# Mutating a minibinder against a bacterial helix-turn-helix regulator

The target was a bacterial helix-turn-helix transcriptional regulator.

Target sequence: MTHTFTCGLDAVLFVMGGKWKPLIVYHLAHRTLRYGELRRSVGKVSDKVLAQQLKDLVADGIVARRDFGQIPPHVEYSLTPFGSSLSQALAQLCAWGTHHSAELEAIAERSASGNKGEQMGHNAGRTPGIVTTTPVRHCP

Starting binder sequence: SDDDDDDEAEMDEVEREALRHLRKLNPKHARRFKRIVKAYRRRIRRAKRRAGGKPSPEVERLEDLKWLIVIAHLMYARRQEQQLAQ

Modelled complex:
């Protein structure tokens, strides 16, 4: 079966779905971690769930697993170049928005002037706020 | 401010971590992030009610998007903190 992605964000969600995979990538983006260190950093996750998430990320080529073959066991996890590029892309999108915040705020202000913007509280008691009204429709 | 504290008590531990880092960098950005997360949480609750407790592609997609947004903000904040430390 062929996966056809009509939107780059959809492709990212395919490989990074759920809470744990992006959180694992976040922690590994800074440094290589041993399993115990990673588990402690990720927090309230069972060993079974964490192990499966790591297995998926390794199989997808996002995380590298290195077994040193020592006694006691020493296994490390790190991002591959592919995984690092994904992490950087996500951070750069946020940086782009922050860098252009004055222009983006001006755009939003022009729209709100025409719509009597209700940005405070995101239209409490109505459909979701402007930021989230329908901006993240999955492309399919 | 008391409403902010209550909202934070309802947030997931990871969401609060992202908020904490953003506050140190830019309080205005942190407030916007908090509003976005709250809006996603409301959308997810509504979608769950529509699904009647059954599995829902809409719920899954919304949760995936929320977590991606949260982690992207953490990644951004870490990069900025590293740059400031240099």
């Amino acid at each position: 079966m062929t996966h056809t992605f009509t939107c780059g964000l959809d492709a990212v969600l395919f490989v990074m779905g759920g809470k744990w995979k992006p959180l694992i990538v976040y922690h590994l983006a800074h440094r290589t971690l041993r399993y115990g260190e990673l588990r402690r950093s990720v927090g309230k996750v069972s060993d079974k769930v964490l192990a499966q998430q790591l297995k998926d990320l390794v199989a997808d080529g996002i995380v590298a697993r290195r077994d040193f073959g020592q006694i006691p066991p020493h296994v490390e996890y790190s991002l591959t170049p592919f995984g690092s590029s994904l992490s950087q892309a996500l951070a750069q999108l946020c940086a782009w928005g922050t860098h252009h915040s004055a222009e983006l705020e001006a755009i939003a202000e022009r729209s709100a002037s025409g719509n009597k913007g209700e940005q405070m509280g995101h239209n409490a008691g109505r459909t979701p706020g402007i930021v989230t009204t329908t901006p993240v429709r999955h492309c399919p | 401010s008391d409403d902010d504290d209550d909202d934070e008590a309802e947030m997931d531990e990871v969401e609060r971590e992202a908020l904490r880092h953003l506050r140190k960098l830019n309080p205005k950005h942190a407030r916007r992030f908090k509003r976005i997360v709250k809006a996603y949480r409301r959308r997810i609750r509504r979608a769950k009610r529509r699904a009647g407790g059954k599995p829902s592609p809409e719920v899954e997609r919304l949760e995936d998007l929320k977590w991606l947004i949260v982690i992207a903000h953490l990644m951004y904040a870490r990069r900025q903190e590293q740059q400031l430390a240099q």

All structures and binding outcomes here were predicted by computation, and none was measured.

## Val14Ile, Arg35Pro, Ala72Leu

With isoleucine in place of Val14, proline in place of Arg35 and leucine in place of Ala72, the binder was predicted to be a far looser partner, so the start remained the parent sequence. Val14 had rested against target Leu23 and Ala72 against target Leu90, but this design could not be placed reliably. Leucine may have crowded the interface, or proline may have disrupted the binder's third helix.

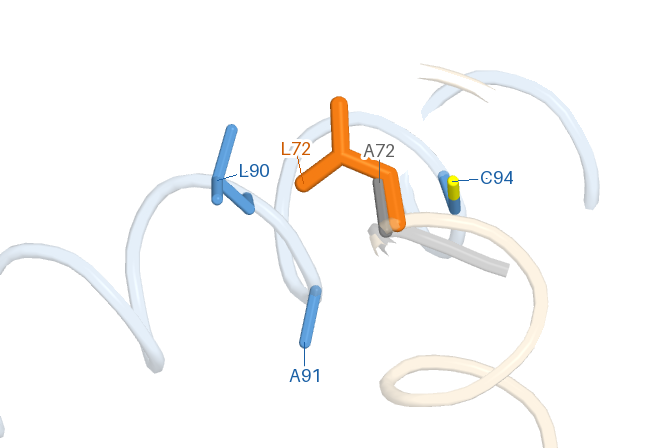
Leucine (orange) in place of binder Ala72 (gray), overlaid on the parent pose, with target Leu90, Ala91 and Cys94 (blue). Only one of the repeated predictions is pictured each time, with dashes for its possible hydrogen bonds; the text follows the consensus of the predictions, so the two can differ.

## Arg61Ala, Asp64Leu

Alanine in place of Arg61 and leucine in place of Asp64 made predicted binding much worse and left the binder's position uncertain. Arg61 had made no lasting contact, whereas Asp64 had sat against target Gly17 and hydrogen-bonded to the backbone of target Gly18. A leucine side chain cannot make that bond, a plausible cause of the loss.

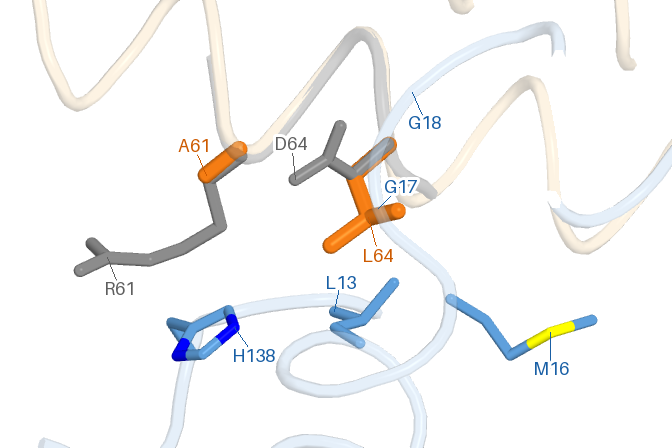
Binder Leu64 and Ala61 overlaid on the parent pose, with target Leu13, Gly17 and Gly18.

## His21Arg, Met75Ile, Arg79Glu

The design with arginine in place of His21, isoleucine in place of Met75 and glutamate in place of Arg79 was expected to bind more avidly, and became the parent sequence. From the second helix, Arg21 hydrogen-bonded to target Tyr26, which histidine had only grazed. On the fourth helix, Ile75 kept target Tyr26 and Leu90 but exchanged Val25 and Ser87 for Ala91, while Glu79 stayed peripheral.

The binder also shifted: its Val14 reached target Lys19, its Arg78 bonded to the backbone of target Tyr26, and its Leu68 left target Leu13. Better anchoring around Tyr26 may explain the gain, though no mutation was tested alone.

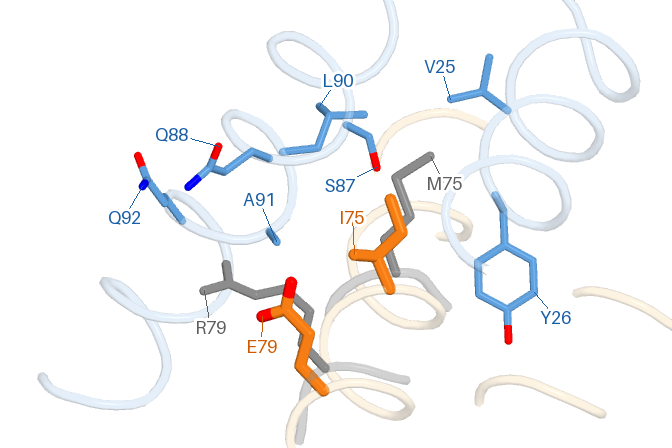
Binder Ile75 and Glu79, with target Val25, Tyr26, Ser87, Leu90 and Ala91.

## Asp64Gln, Leu68Phe, Arg78Gln

Glutamine in place of Asp64, phenylalanine in place of Leu68 and glutamine in place of Arg78 were tried together, and modelled binding dropped steeply. No dependable complex emerged. Leu68 had lain against target Leu90, where a rigid ring may not have fitted, and the glutamines put the backbone hydrogen bonds to target Gly18 and Tyr26 at risk.

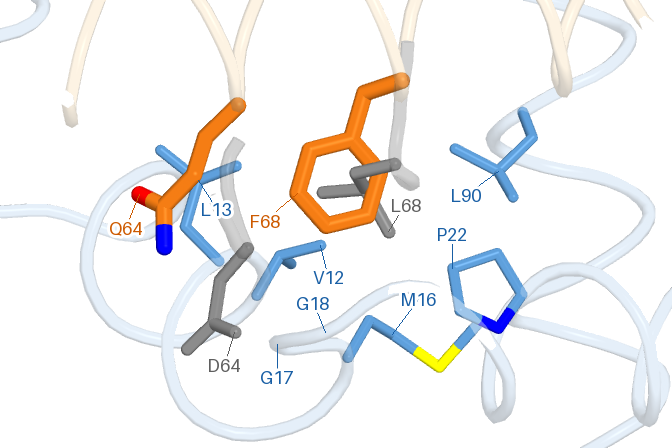
Binder Phe68 and Gln64, with target Met16, Gly17, Gly18 and Leu90.

## Val14Ala, Arg78Glu, Gln82Phe

The model estimated that alanine in place of Val14, glutamate in place of Arg78 and phenylalanine in place of Gln82 greatly diminished binding. Val14 had covered target Lys19 and Leu23, Arg78 had lain along target Tyr26 and His30, and Gln82 had skimmed that histidine. Shortening the first two probably cost packing, although the new arrangement was too uncertain to tell.

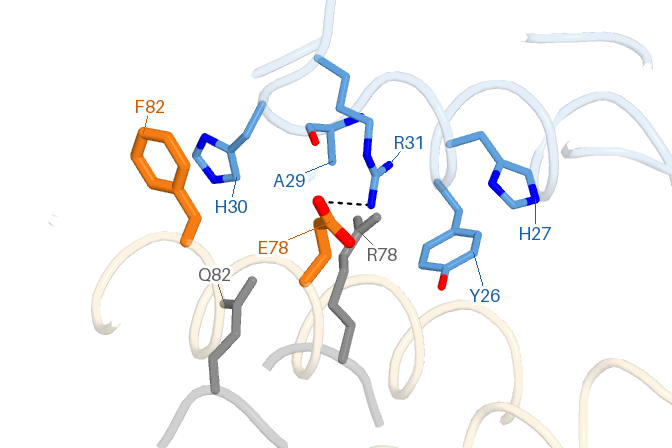
Binder Glu78 and Phe82, with target Tyr26, His30 and Arg31.

## Arg61Lys, Ile71Val, Leu74His

Lysine in place of Arg61, valine in place of Ile71 and histidine in place of Leu74 shifted predicted binding very unfavorably. The contacts explained little. Lys61 preserved a salt bridge to target Asp10, Val71 kept target Pro22 and Leu23 and added Tyr26, and His74 still met that tyrosine, although binder Val14 lost target Lys19. Polar histidine may have suited the tyrosine ring less well than leucine.

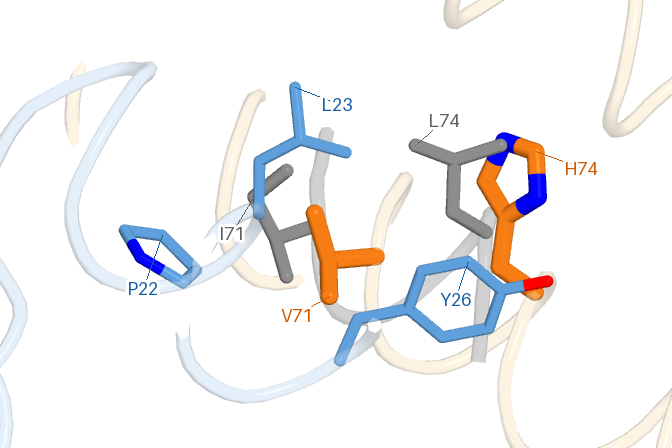
Binder Val71 and His74, with target Pro22, Leu23 and Tyr26.

## Asp64Ile, Ile75Gln, Arg78Val

Isoleucine in place of Asp64, glutamine in place of Ile75 and valine in place of Arg78 gave the target a much looser predicted partner, with no settled orientation. Hydrocarbon side chains could not reproduce the bonds from Asp64 and Arg78 to the target backbone, and glutamine would have brought a polar amide among target Tyr26, Leu90 and Ala91. Any of these could have hurt.

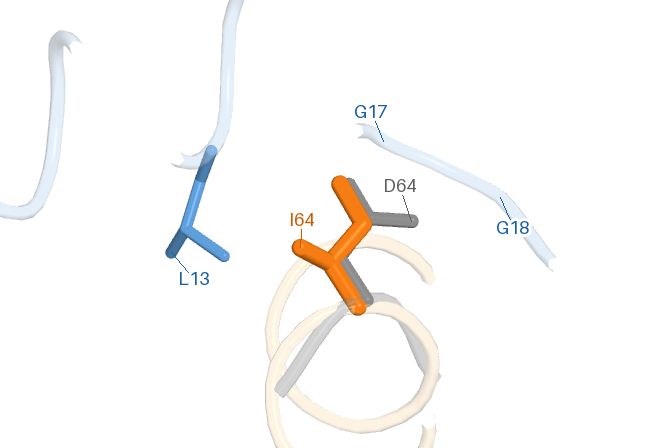
Binder Ile64 overlaid on the parent pose, with target Leu13, Gly17 and Gly18.

## Lys28Glu, Ile71Val, His73Thr

With glutamate in place of Lys28, valine in place of Ile71 and threonine in place of His73, predicted binding held, and the parent sequence stayed. Position 28 had no stable partner either way. Val71 retained target Pro22 and Leu23, Thr73 loosened the contact with target Cys94, and binder Leu68 regained target Leu13. Valine's acceptability here suggested that the earlier loss involving it owed more to His74 or Lys61.

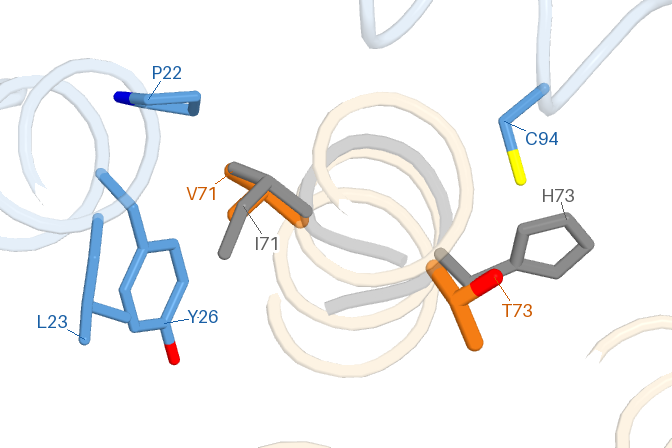
Binder Val71 and Thr73, with target Pro22, Leu23 and Cys94.

## Lys28Ala, Ala39Arg

The design with alanine in place of Lys28 and arginine in place of Ala39 was expected to bind about as well as the parent sequence, and was not kept. Both positions lay on the third helix, and neither engaged the target consistently before or after.

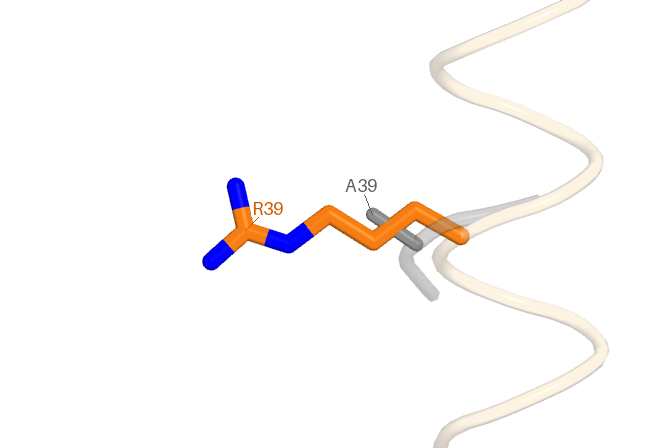
Arginine in place of binder Ala39, with no target residue near enough to draw.

## Glu13Leu, Ala72Val, Ile75Val

When leucine in place of Glu13 and valine in place of both Ala72 and Ile75 were tried, modelled binding fell sharply and no trustworthy complex remained. Glu13 had only brushed target Lys44, and Ala72 target Leu90 and Cys94. Valine may have been too bulky at 72, yet too short at 75 to span target Tyr26, Leu90 and Ala91.

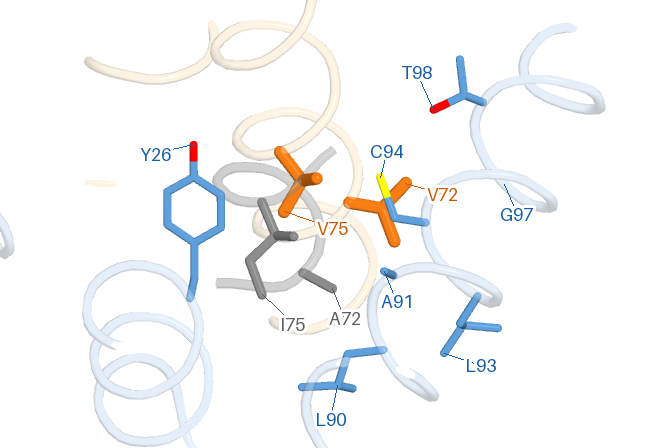
Binder Val75 and Val72, with target Tyr26, Leu90, Ala91 and Cys94.

## Asn26Asp, Ala39Arg, Ile71Gly

By the model's estimate, aspartate in place of Asn26, arginine in place of Ala39 and glycine in place of Ile71 boosted binding, and all three entered the parent sequence. Asp26, in a binder loop, came just within reach of target Thr98, and Arg39 stayed clear. Gly71 gave up isoleucine's packing against target Pro22 and Leu23, keeping only a trace of the proline contact.

The binder resettled, with its His29 hydrogen-bonding to target Thr98 and its Leu68 reaching target Met16. Binder Ile75 traded target Leu90 and Ala91 for Ser87, and binder Tyr76 left target Thr98. Removing bulk at 71 may have allowed this new seating, but that mutation was never isolated.

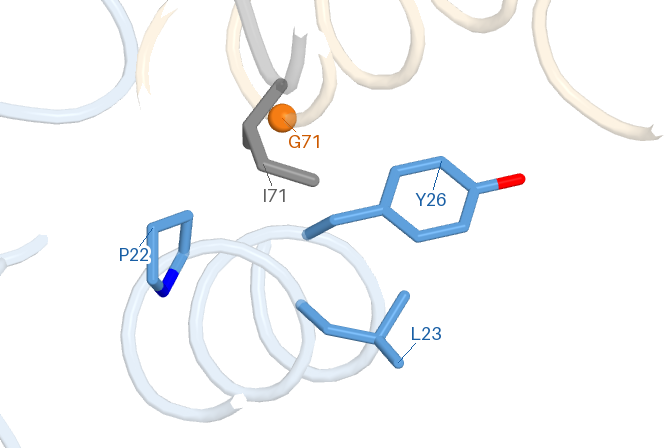
Glycine in place of binder Ile71, with target Pro22, Leu23 and Tyr26.

## Glu13Asp, Ile75Phe, Arg78Gln

Aspartate in place of Glu13, phenylalanine in place of Ile75 and glutamine in place of Arg78 left predicted binding about where it was, and were not carried forward. Phe75 kept target Tyr26 and Ser87 and added Met16, Pro22, Val25, Leu90 and Ala91. Losses elsewhere may have offset this: Asp13 drew back from target Lys44, binder Leu68 lost target Met16, and Gln78 lost target His30 while still bonding to the Tyr26 backbone.

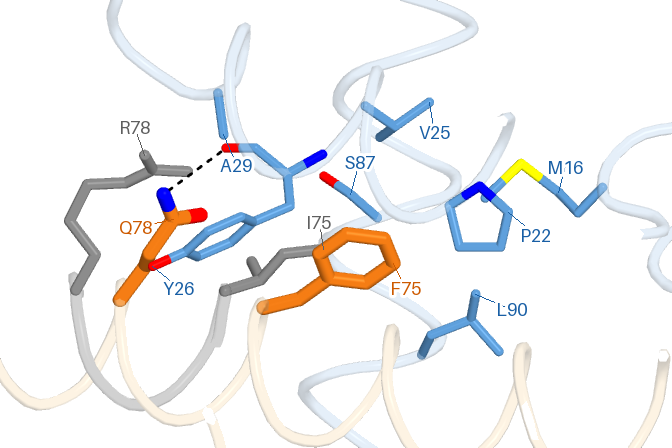
Binder Phe75 and Gln78, with target Met16, Pro22, Val25, Tyr26, Ser87 and Leu90.

## His29Asn, Arg32Asn, Ile75Val

Asparagine in place of both His29 and Arg32, with valine in place of Ile75, made a far looser partner in the prediction. Asn29 preserved the hydrogen bond to target Thr98, and position 32 remained marginal. Val75 held target Tyr26 but lost Ser87, and as the binder shifted, its Gln82 left target His30. Valine again seemed too small for this site.

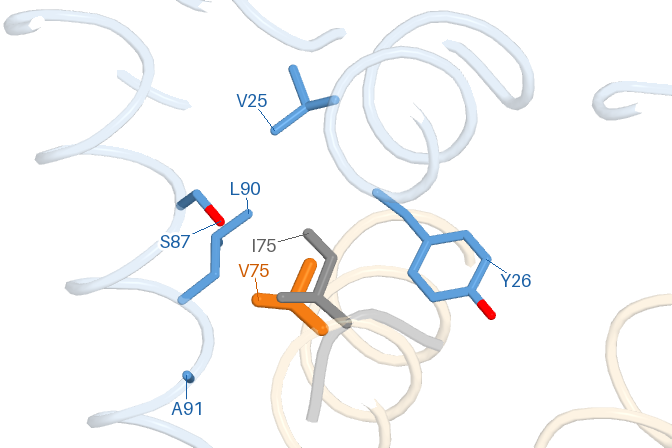
Valine in place of binder Ile75, with target Tyr26, Ser87 and Leu90.

## His29Ser, Trp67Gly, Gln82Thr

For serine in place of His29, glycine in place of Trp67 and threonine in place of Gln82, the computed consequence was much worse binding, without a credible docked structure. Trp67 had spread its ring over target Gly18 and Lys19, and losing that surface was the likeliest cause. The bond from His29 to target Thr98 and the contact of Gln82 with target His30 may also have suffered.

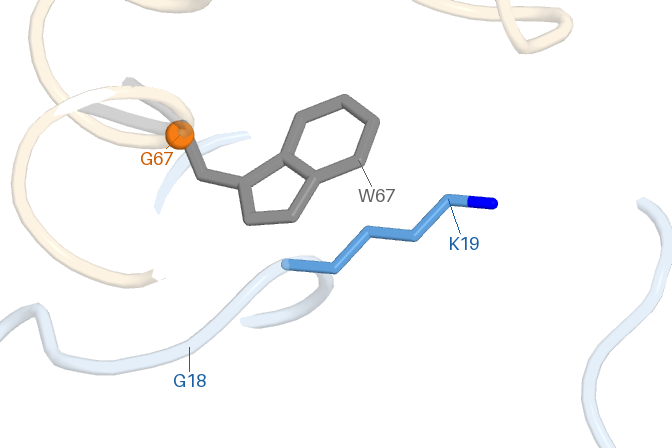
Binder Gly67 overlaid on the parent pose, with target Gly18 and Lys19.

## Arg32Glu, Leu74Phe, Glu79Asp

The design with glutamate in place of Arg32, phenylalanine in place of Leu74 and aspartate in place of Glu79 was expected to bind far less avidly. Arg32 had hovered by target Thr98 and Ser101, whereas Glu32 approached target Glu105, suggesting charge repulsion. Asp79 stayed at the fringe. Packing actually grew, with Phe74 adding target Leu23 to Tyr26 and binder Ile75 regaining target Leu90, so more contact did not ensure a better design.

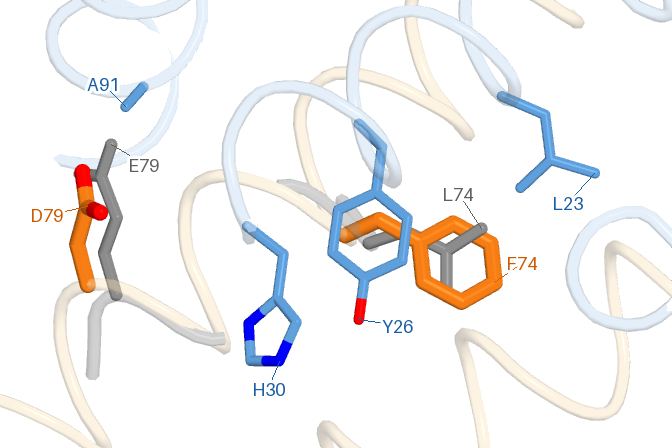
Binder Phe74 and Asp79, with target Leu23, Tyr26, His30 and Ala91.

## Glu13Lys, Arg32Lys, Leu68Tyr

Lysine in place of both Glu13 and Arg32 was tried with tyrosine in place of Leu68, and modelled binding plunged, leaving the complex ill defined. Leu68 had nestled among target Val12, Leu13, Met16 and Leu90, a hydrophobic pocket probably unsuited to a larger ring bearing a hydroxyl. Lys13 may also have repelled target Lys44, which glutamate had contacted.

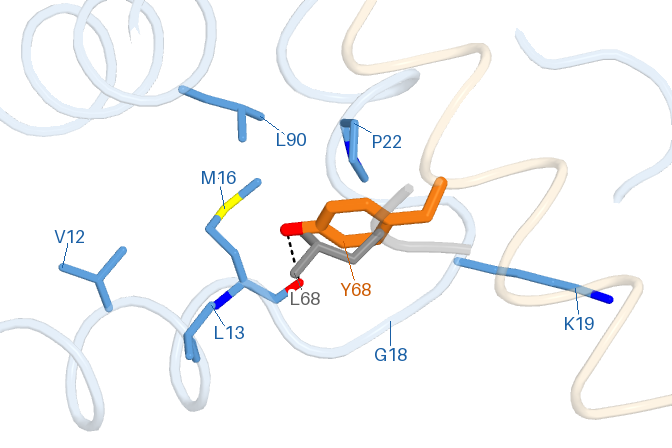
Tyrosine in place of binder Leu68, with target Val12, Leu13, Met16 and Leu90.

## Asp64Leu, Ile75His

Leucine in place of Asp64 and histidine in place of Ile75 were estimated to diminish binding severely, and the model found no convincing placement. Leucine again removed the group that bonded to target Gly18, while histidine would have set a polar ring where isoleucine had met target Tyr26 and Ser87. Either could have been responsible.

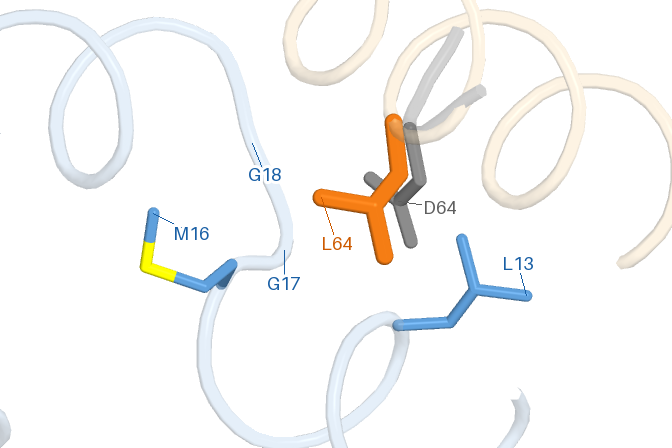
Binder Leu64 overlaid on the parent pose, with target Met16, Gly17 and Gly18.

## Arg21Leu, Leu68Trp, Tyr76Trp

Leucine in place of Arg21 and tryptophan in place of both Leu68 and Tyr76 shifted computed binding strongly for the worse. Leu21 forfeited the hydrogen bond to target Tyr26. Trp68 stayed in the pocket but exchanged target Met16 for Leu9, while Trp76 kept target Ala91, Cys94 and Ala95. The first two changes may have outweighed new packing between binder His29 and target Thr98, and a new bond from binder Arg78 to the backbone of target Ala29.

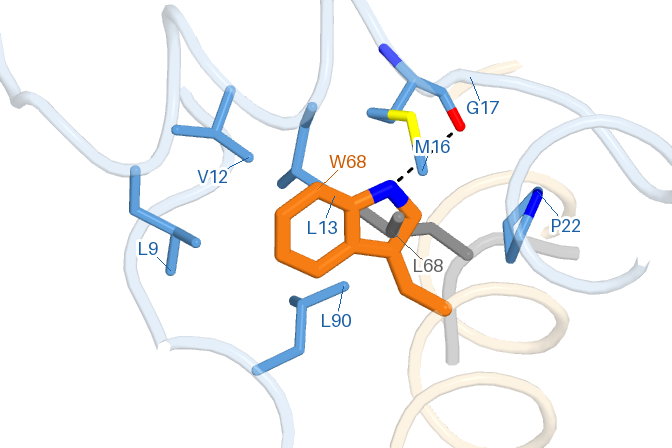
Tryptophan in place of binder Leu68, with target Leu9, Val12, Leu13, Met16 and Leu90.

## His29Gln, Gln82Ile

With glutamine in place of His29 and isoleucine in place of Gln82, the binder was predicted to be a tighter partner, and both mutations were kept. Gln29 retained the hydrogen bond to target Thr98 and added one to the backbone of target Cys94, as a flexible amide can. Ile82 lay against target His30, as glutamine had. The extra bond, the more hydrophobic contact or both may have helped.

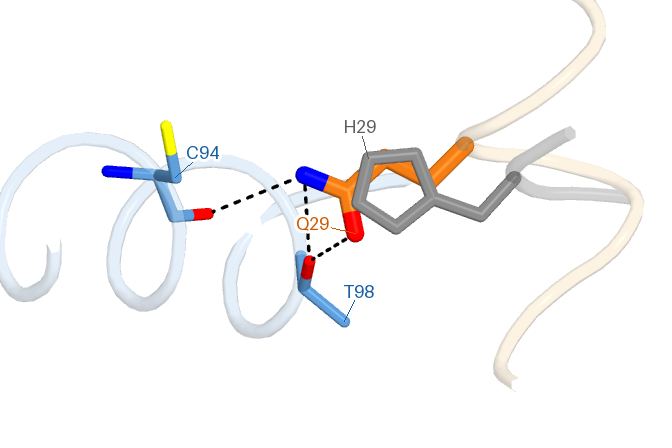
Glutamine in place of binder His29, with target Cys94 and Thr98.

## What this target wants from a binder

That last design was the best overall, and was predicted to bind far better than the start. It had acquired Arg21, Asp26, Gln29, Arg39, Gly71, Ile75, Glu79 and Ile82.

Final binder sequence: SDDDDDDEAEMDEVEREALRRLRKLDPKQARRFKRIVKRYRRRIRRAKRRAGGKPSPEVERLEDLKWLIVGAHLIYAREQEIQLAQ

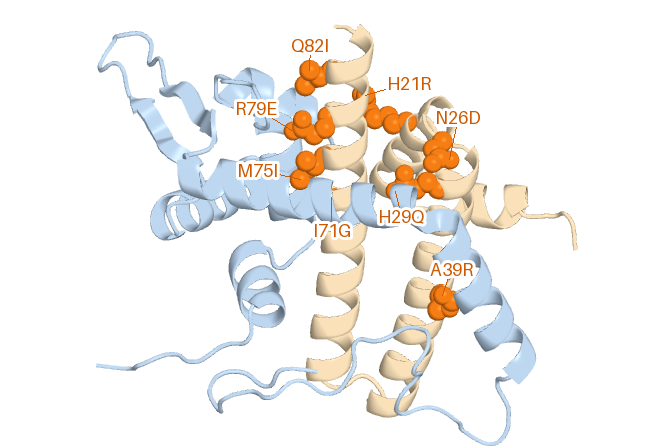
The final complex, with the target pale blue, the binder pale orange and side chains that differ from the start as orange spheres.

Mutations always came in groups, so preferences at single positions are inferences. The predictions favored an interface carried by the binder's fourth helix, with aspartate at 64 bonding to the target's Gly17–Gly18 loop, tryptophan at 67 covering target Gly18 and Lys19, and leucine at 68 filling the hydrophobic pocket. Further along, they favored alanine at 72, leucine at 74 and a substantial hydrophobic residue at 75, either isoleucine or phenylalanine. Binder Tyr76 covered target Ala91, Cys94 and Ala95, while position 71 needed no side chain.

Around this core, the predictions favored polar anchors: binder Arg21 to target Tyr26, binder Gln29 to target Cys94 and Thr98, and a long hydrogen-bond donor at 78 to the target backbone. In the final model, binder Glu79 and Ile82 both engaged target His30, and binder Asp12 and Arg32 formed salt bridges with target Lys19 and Glu105, respectively.

The predictions disfavored designs that replaced binder Asp64 or Trp67, put aromatic rings at 68 or 74, enlarged Ala72, made position 75 smaller than isoleucine or polar, or brought negative charge close to target Glu105.